# Side-chain swaps in a minibinder against a Bacteroidota molybdopterin-binding protein

The target is a molybdopterin-binding protein from Bacteroidota, or possibly one domain of it.

Target sequence: MKLKFILHVSLLTVFSVLNAQQNIKPTESIKVFGAVKNSITFNIDDLDKLPKTRVKDLVIYNPVGEIKDILSGMRGVLLKNALSAIQYDYEKPRELNEFYFVLKASDGYKAVFSWNEIYNTEAGNQYFIITEIQGKTLDQIPNRIIFLSAADLKTGRRYIKGLSEIEVKKAD

Starting binder, 70 residues: EEASRAGANALQREIRRLIEQMKGASPADRDRLLKEARRLIREMDRLRRGEDDDDDYDRYLDFDDDEDDG

Predicted starting complex, target first:
Amino acid sequence: MKLKFILHVSLLTVFSVLNAQQNIKPTESIKVFGAVKNSITFNIDDLDKLPKTRVKDLVIYNPVGEIKDILSGMRGVLLKNALSAIQYDYEKPRELNEFYFVLKASDGYKAVFSWNEIYNTEAGNQYFIITEIQGKTLDQIPNRIIFLSAADLKTGRRYIKGLSEIEVKKAD
Amino acid sequence: EEASRAGANALQREIRRLIEQMKGASPADRDRLLKEARRLIREMDRLRRGEDDDDDYDRYLDFDDDEDDG
């Protein structure tokens, strides 16, 4: 038993080290591209110029409902305001119903939001790019640009550290 | 493994209890409860490290507190 346990732990440790060393590369800008007339890139300084609001303290739950973190001391920019300069590539305004966004972290983690979810629901008032957390500003945050939804039940599912890209897509 | 999982479950229950207490707490009591809850979360993370890849917990921020654990 102990020998099998030691071998099992050693094997897991080797694979865990390879995966557990997955560090989210710090991000200093976000590229917005895809089904838009022109791509947009905005950096930390651009985010600092946008209106900021206090973000309520947030418990981070994993998919099975286990508490993983408690985030506090937060200020952020609403996602709807950060994306306000997008010129969508459509012919008729009703096509906005067909648009969605893939938020991408530098390590490949992704989360999806529809245009209606952001602009046509109350939940859209709870989608933040974080500019301050626990007394630290963007230049002090290890992963730099963080996105979170304060409206989600399993808050960890769309908790994005190292946000680097937003791909704008149109259904089919 | 069962003892570690049972310990993590007990920590989860205690963390939930502390969070519930924060809802009616004074600012000073809330700060104290928050610090204790974060301490328990760090302990739980140590118990869970490397246990489950289906979990998003490795994506949370790790801000070390400067306060003494003593």

Every structure and binding outcome here is computed, and none is measured.

The binder's first two helices sit against the target's G65 to S72 stretch. Binder I15, I19, L34 and I41 together cover target I67 and I70, while binder Q12, R16 and R38 hydrogen-bond to the target backbone. Helix 3 and the following loop reach a second patch, around target Y109, I133 and K161. This design is the first running best, and all swaps refer to binder positions.

## I41W, R59F and Y60R

These swaps are predicted to be strongly unfavorable. The mutant has no reliable pose, so only the old contacts can guide us. Binder I41 rests on target I67, D69 and I70, binder R59 forms a salt bridge with target D107, and binder Y60 lies against target D69 and Y159. Crowding, lost charge pairing or lost ring packing could each contribute.

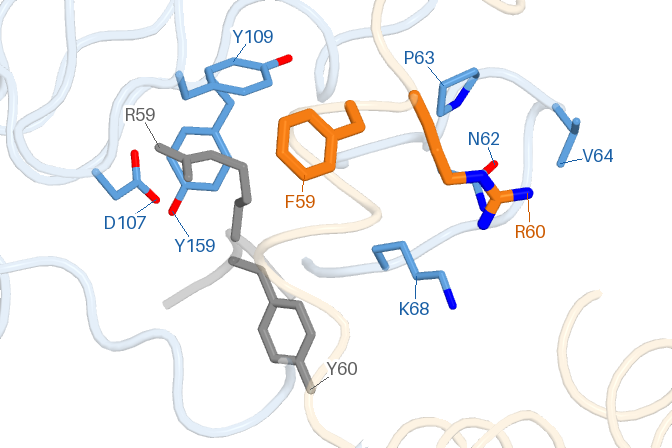
R59F and Y60R laid onto the earlier pose near target D107, Y109 and Y159, with old side chains gray, new ones orange and target residues blue. Each close-up shows one of several predicted models, with close polar atoms joined by dashes; only those that persist from model to model count as bonds in the text.

## R16Q, I41K and D55P

The binder bearing these swaps is predicted to perform like the running best, which stays in place. Binder Q16 only grazes the target and P55 makes no lasting contact, but new hydrogen bonds from binder Q12 and D54 may compensate. Binder K41 lies along target K68, D69 and I70, suggesting that lysine's carbon chain can partly stand in for isoleucine.

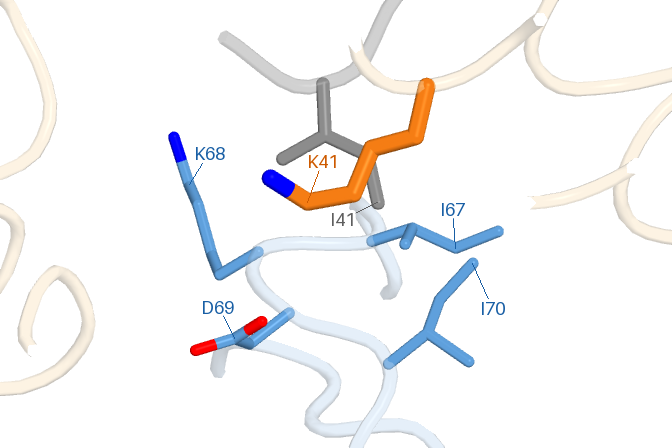
I41K beside target I67, K68, D69 and I70.

## I15Q, R38P and D55N

Predicted affinity declines steeply from the running best, and no convincing complex emerges. Binder R38 normally hydrogen-bonds to target S72 and the I70 backbone. Proline cannot donate those bonds and may kink helix 2. I15Q also makes the hydrophobic contact with target I67 polar, so the causes cannot be separated.

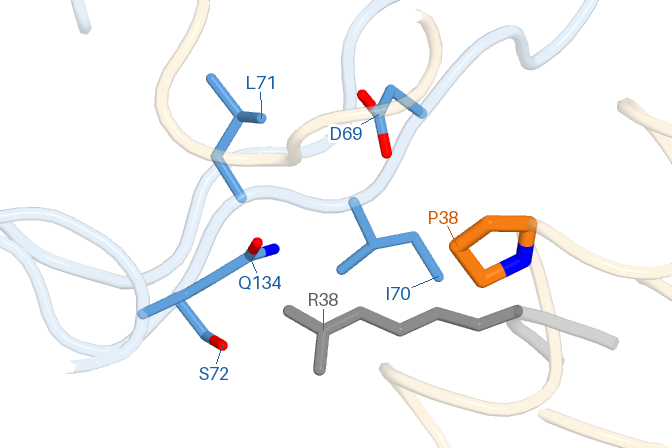
R38P laid onto the earlier pose near target I70, S72 and Q134.

## I15V, I41G and D56E

This combination is computed to be highly unfavorable, leaving the binder's placement uncertain. Two swaps remove carbon from side chains covering target I67, and glycine also tends to loosen helices. They seem likelier causes than the conservative change at binder D56, which only brushes target Y109.

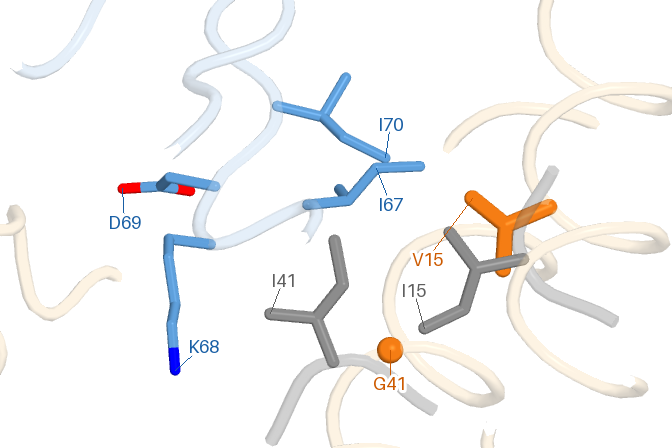
I41G and I15V beside target I67, K68, D69 and I70.

## F63W

In the model, the binder bearing F63W performs like the running best, and the swap is not kept. Binder F63, in the loop, leans on target I133 and Q134. Tryptophan finds no stable contact and the pose shifts, which suggests that the original ring's packing is dispensable.

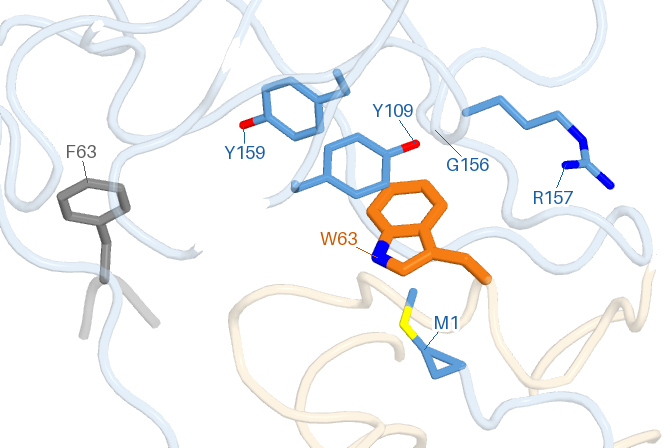
F63W, with the old binder laid onto the new pose, near target Y109, R157 and Y159.

## Q12D, R16Q and R59K

Expected affinity falls below the running best, with no dependable pose. Binder Q12 lies against target E66 and hydrogen-bonds to the target I67 backbone, so an aspartate here may suffer charge repulsion. R59K keeps its charge but gives up arginine's flat head group near target D107 and Y109. R16Q is tolerated in an earlier mutant, though in different company.

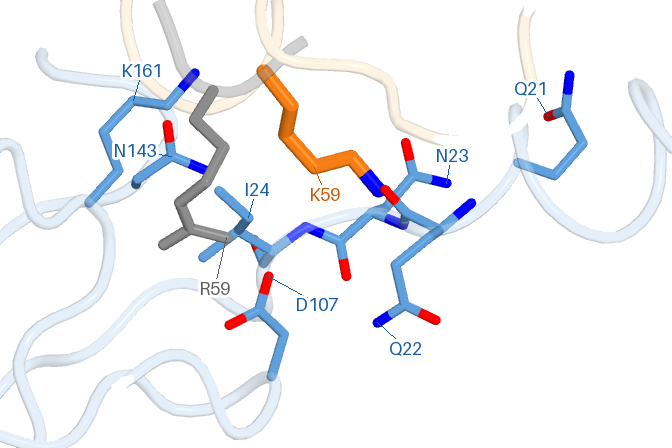
R59K laid onto the earlier pose near target D107, N143 and K161.

## Q12N, R16N and M44F

The prediction for these swaps is unfavorable, and the binding mode is unresolved. Asparagine may be too short to reach the target backbone at I67 and G65 as binder Q12 and R16 do. Binder M44 only skims target I67 and K68, and the effect of a ring there is not isolated.

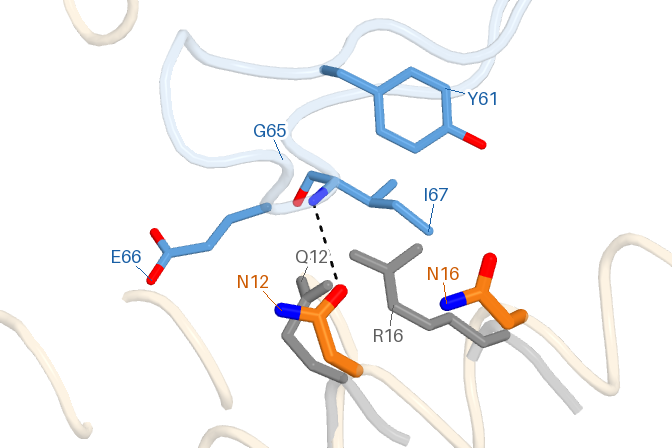
R16N and Q12N beside target Y61, G65, E66 and I67.

## I15V, R38H and I41A

This mutant is predicted to underperform the running best by a wide margin, and it cannot be placed reliably. Valine and alanine offer less hydrophobic surface to target I67. Histidine probably lacks the reach to reproduce arginine's hydrogen bonds to target I70 and S72.

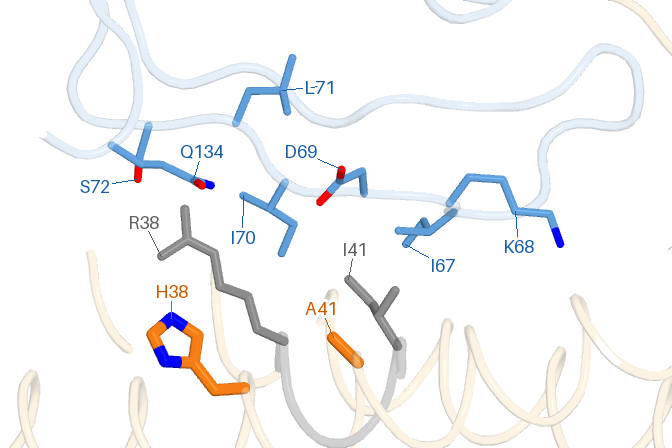
R38H and I41A laid onto the earlier pose near target I67, I70 and S72.

## Q12I, A37E and Y57F

Computed affinity drops sharply, with no trustworthy pose. Isoleucine cannot make binder Q12's side-chain hydrogen bond, and A37E puts a charge beside hydrophobic target I70. Y57F, which removes a hydroxyl from a ring resting on target K68, looks milder, though its share is unknown.

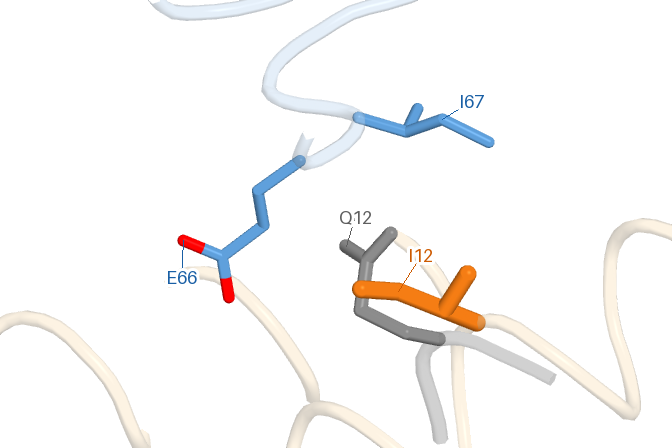
Q12I laid onto the earlier pose beside target E66 and I67.

## D62L

D62L is predicted to be favorable. The original aspartate, in the binder's loop, holds no lasting contact. Leucine nestles against target L71, I133 and I146, and its backbone hydrogen-bonds to target D69. As a lone swap it earns the credit, probably by burying hydrophobic surface. The mutant becomes the running best.

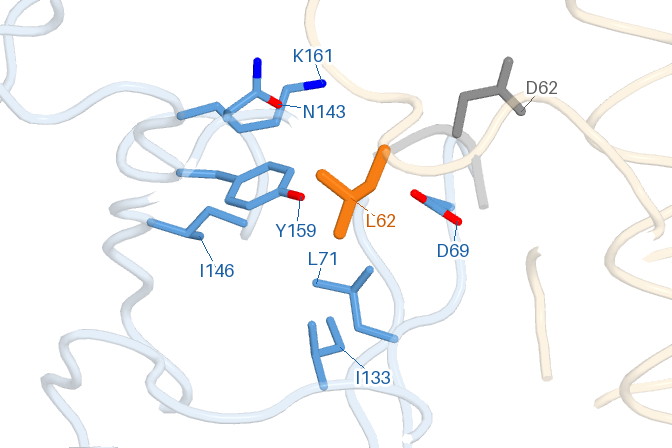
D62L among target D69, L71, I133 and I146.

## L34Q, D56L and R59Y

The binder bearing these swaps underperforms the new running best in the prediction, and it docks differently. Binder residue 34 leaves target I70 for target E66 and I67. Binder Y59 loses arginine's contacts with target Y109 and K161, while binder position 56 has no regular partner before or after. The new contacts apparently do not repay those lost.

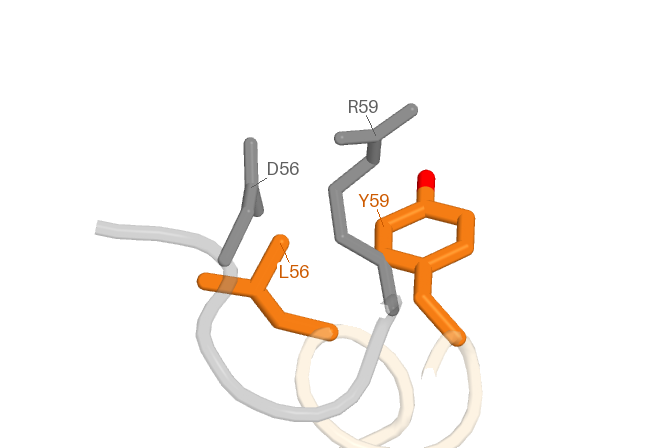
R59Y and D56L, with the old binder laid onto the new pose and no target residue near enough to draw.

## A37V, R38P and R59K

These swaps are modelled as strongly unfavorable, with no settled pose. Proline again removes binder R38's hydrogen-bonding group, which in the running best also reaches target Q134. A branched valine next door may strain helix 2 further, and R59K may disturb packing against target Y109.

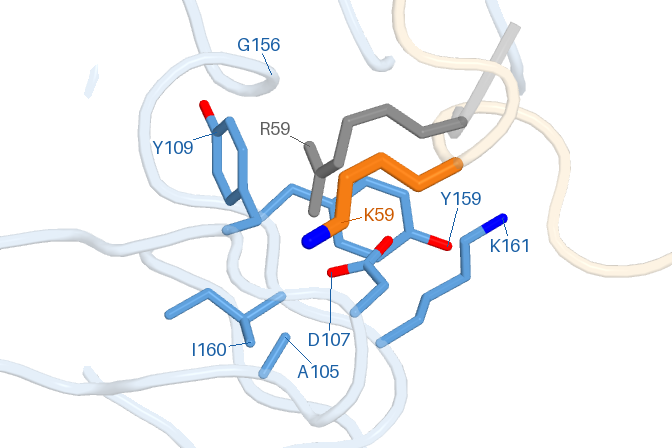
R59K near target D107, Y109 and K161.

## R30Y, L61T and F63G

Predicted affinity improves over the running best, and all three swaps carry forward. Binder Y30 replaces a salt bridge to target D57 with a hydrogen bond and packing. Binder T61 keeps the backbone hydrogen bond to target K161, while binder G63 gives up the ring's contacts. Elsewhere, binder D45 pairs with target K68 and binder Y60 meets target P63, although some contacts disappear, including that of binder L62 with target I146. No single swap can claim the gain.

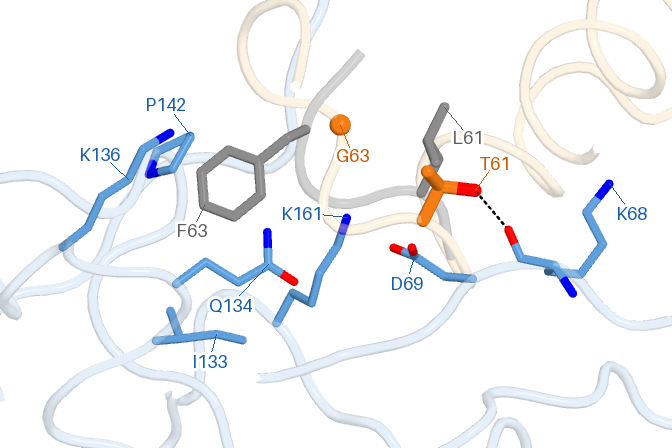
L61T and F63G near target D69, Q134, P142 and K161.

## I19V, D45N and D58A

This trio is computed to be favorable and joins the running best. Binder V19 still touches target V59 and I67 but no longer reaches I70. Binder N45 trades a salt bridge for hydrogen bonds to both the side chain and backbone of target K68. Binder A58 retains a backbone bond to target K161. A like-charge approach between binder D56 and target E66 also vanishes, so reduced repulsion may help.

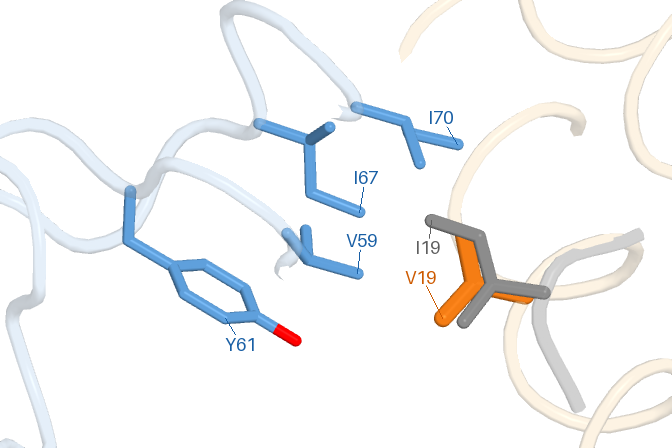
I19V beside target V59, Y61, I67 and I70.

## Y30M, A37P and R48Q

The binder bearing these swaps is predicted to fall far short of the running best. Binder M30 loses the hydrogen bond to target D57, and binder Q48 exchanges a salt bridge with target E66 for a hydrogen bond to target K68. Binder P37 touches target I70 but may distort helix 2. Binder D56 also returns to the vicinity of like-charged target E66.

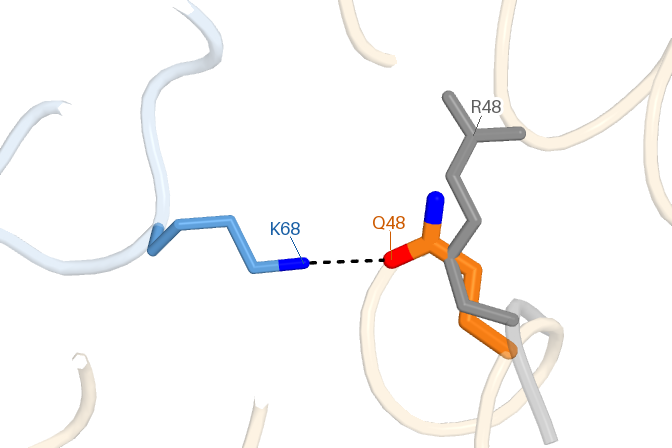
R48Q, with the old binder laid onto the new pose, beside target K68.

## The design with I19V, R30Y, D45N, D58A, L61T, D62L and F63G

The overall best carries these seven swaps. It is predicted to bind far better than the start, with a confidently modelled interface.

Final sequence: EEASRAGANALQREIRRLVEQMKGASPADYDRLLKEARRLIREMNRLRRGEDDDDDYARYTLGDDDEDDG

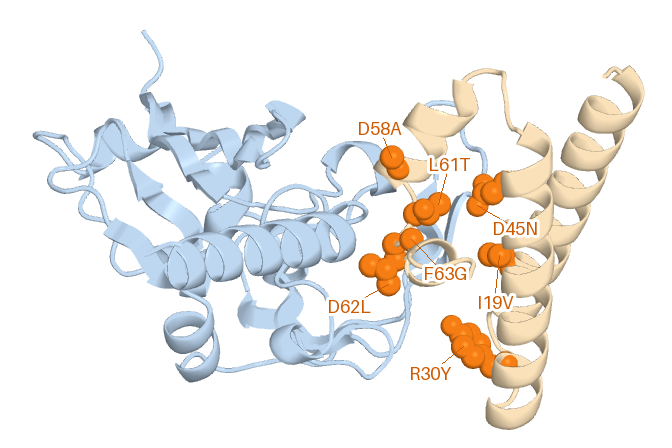
The final complex, with the target pale blue, the binder pale orange and side chains that differ from the start as orange spheres.

## What this target wants

The predictions favor hydrophobic cover for target I67 and I70, supplied by binder I15, V19, M22, L34 and I41. Lysine at binder position 41 is tolerated in one combination, whereas mutants with glycine, alanine or tryptophan there fare badly. The clearest lesson is leucine at binder position 62, facing the patch around target I133. Binder position 63 needs no large side chain.

Around this core, the models favor polar side chains that reach the target's backbone: binder Q12, R38 and N45. Binder R48 and R59 pair with target E66 and D107, binder Y30 hydrogen-bonds to target D57, and binder Y60 lays its ring against target P63 and its neighbors. Binder positions 58 and 61 hold target K161 through their backbones and accept small side chains.

The predictions argue against proline in helix 2, shrinking binder positions 15 and 41 together, and replacing binder Q12, R38 or R59. These cautions come from combined swaps, so each remains an inference.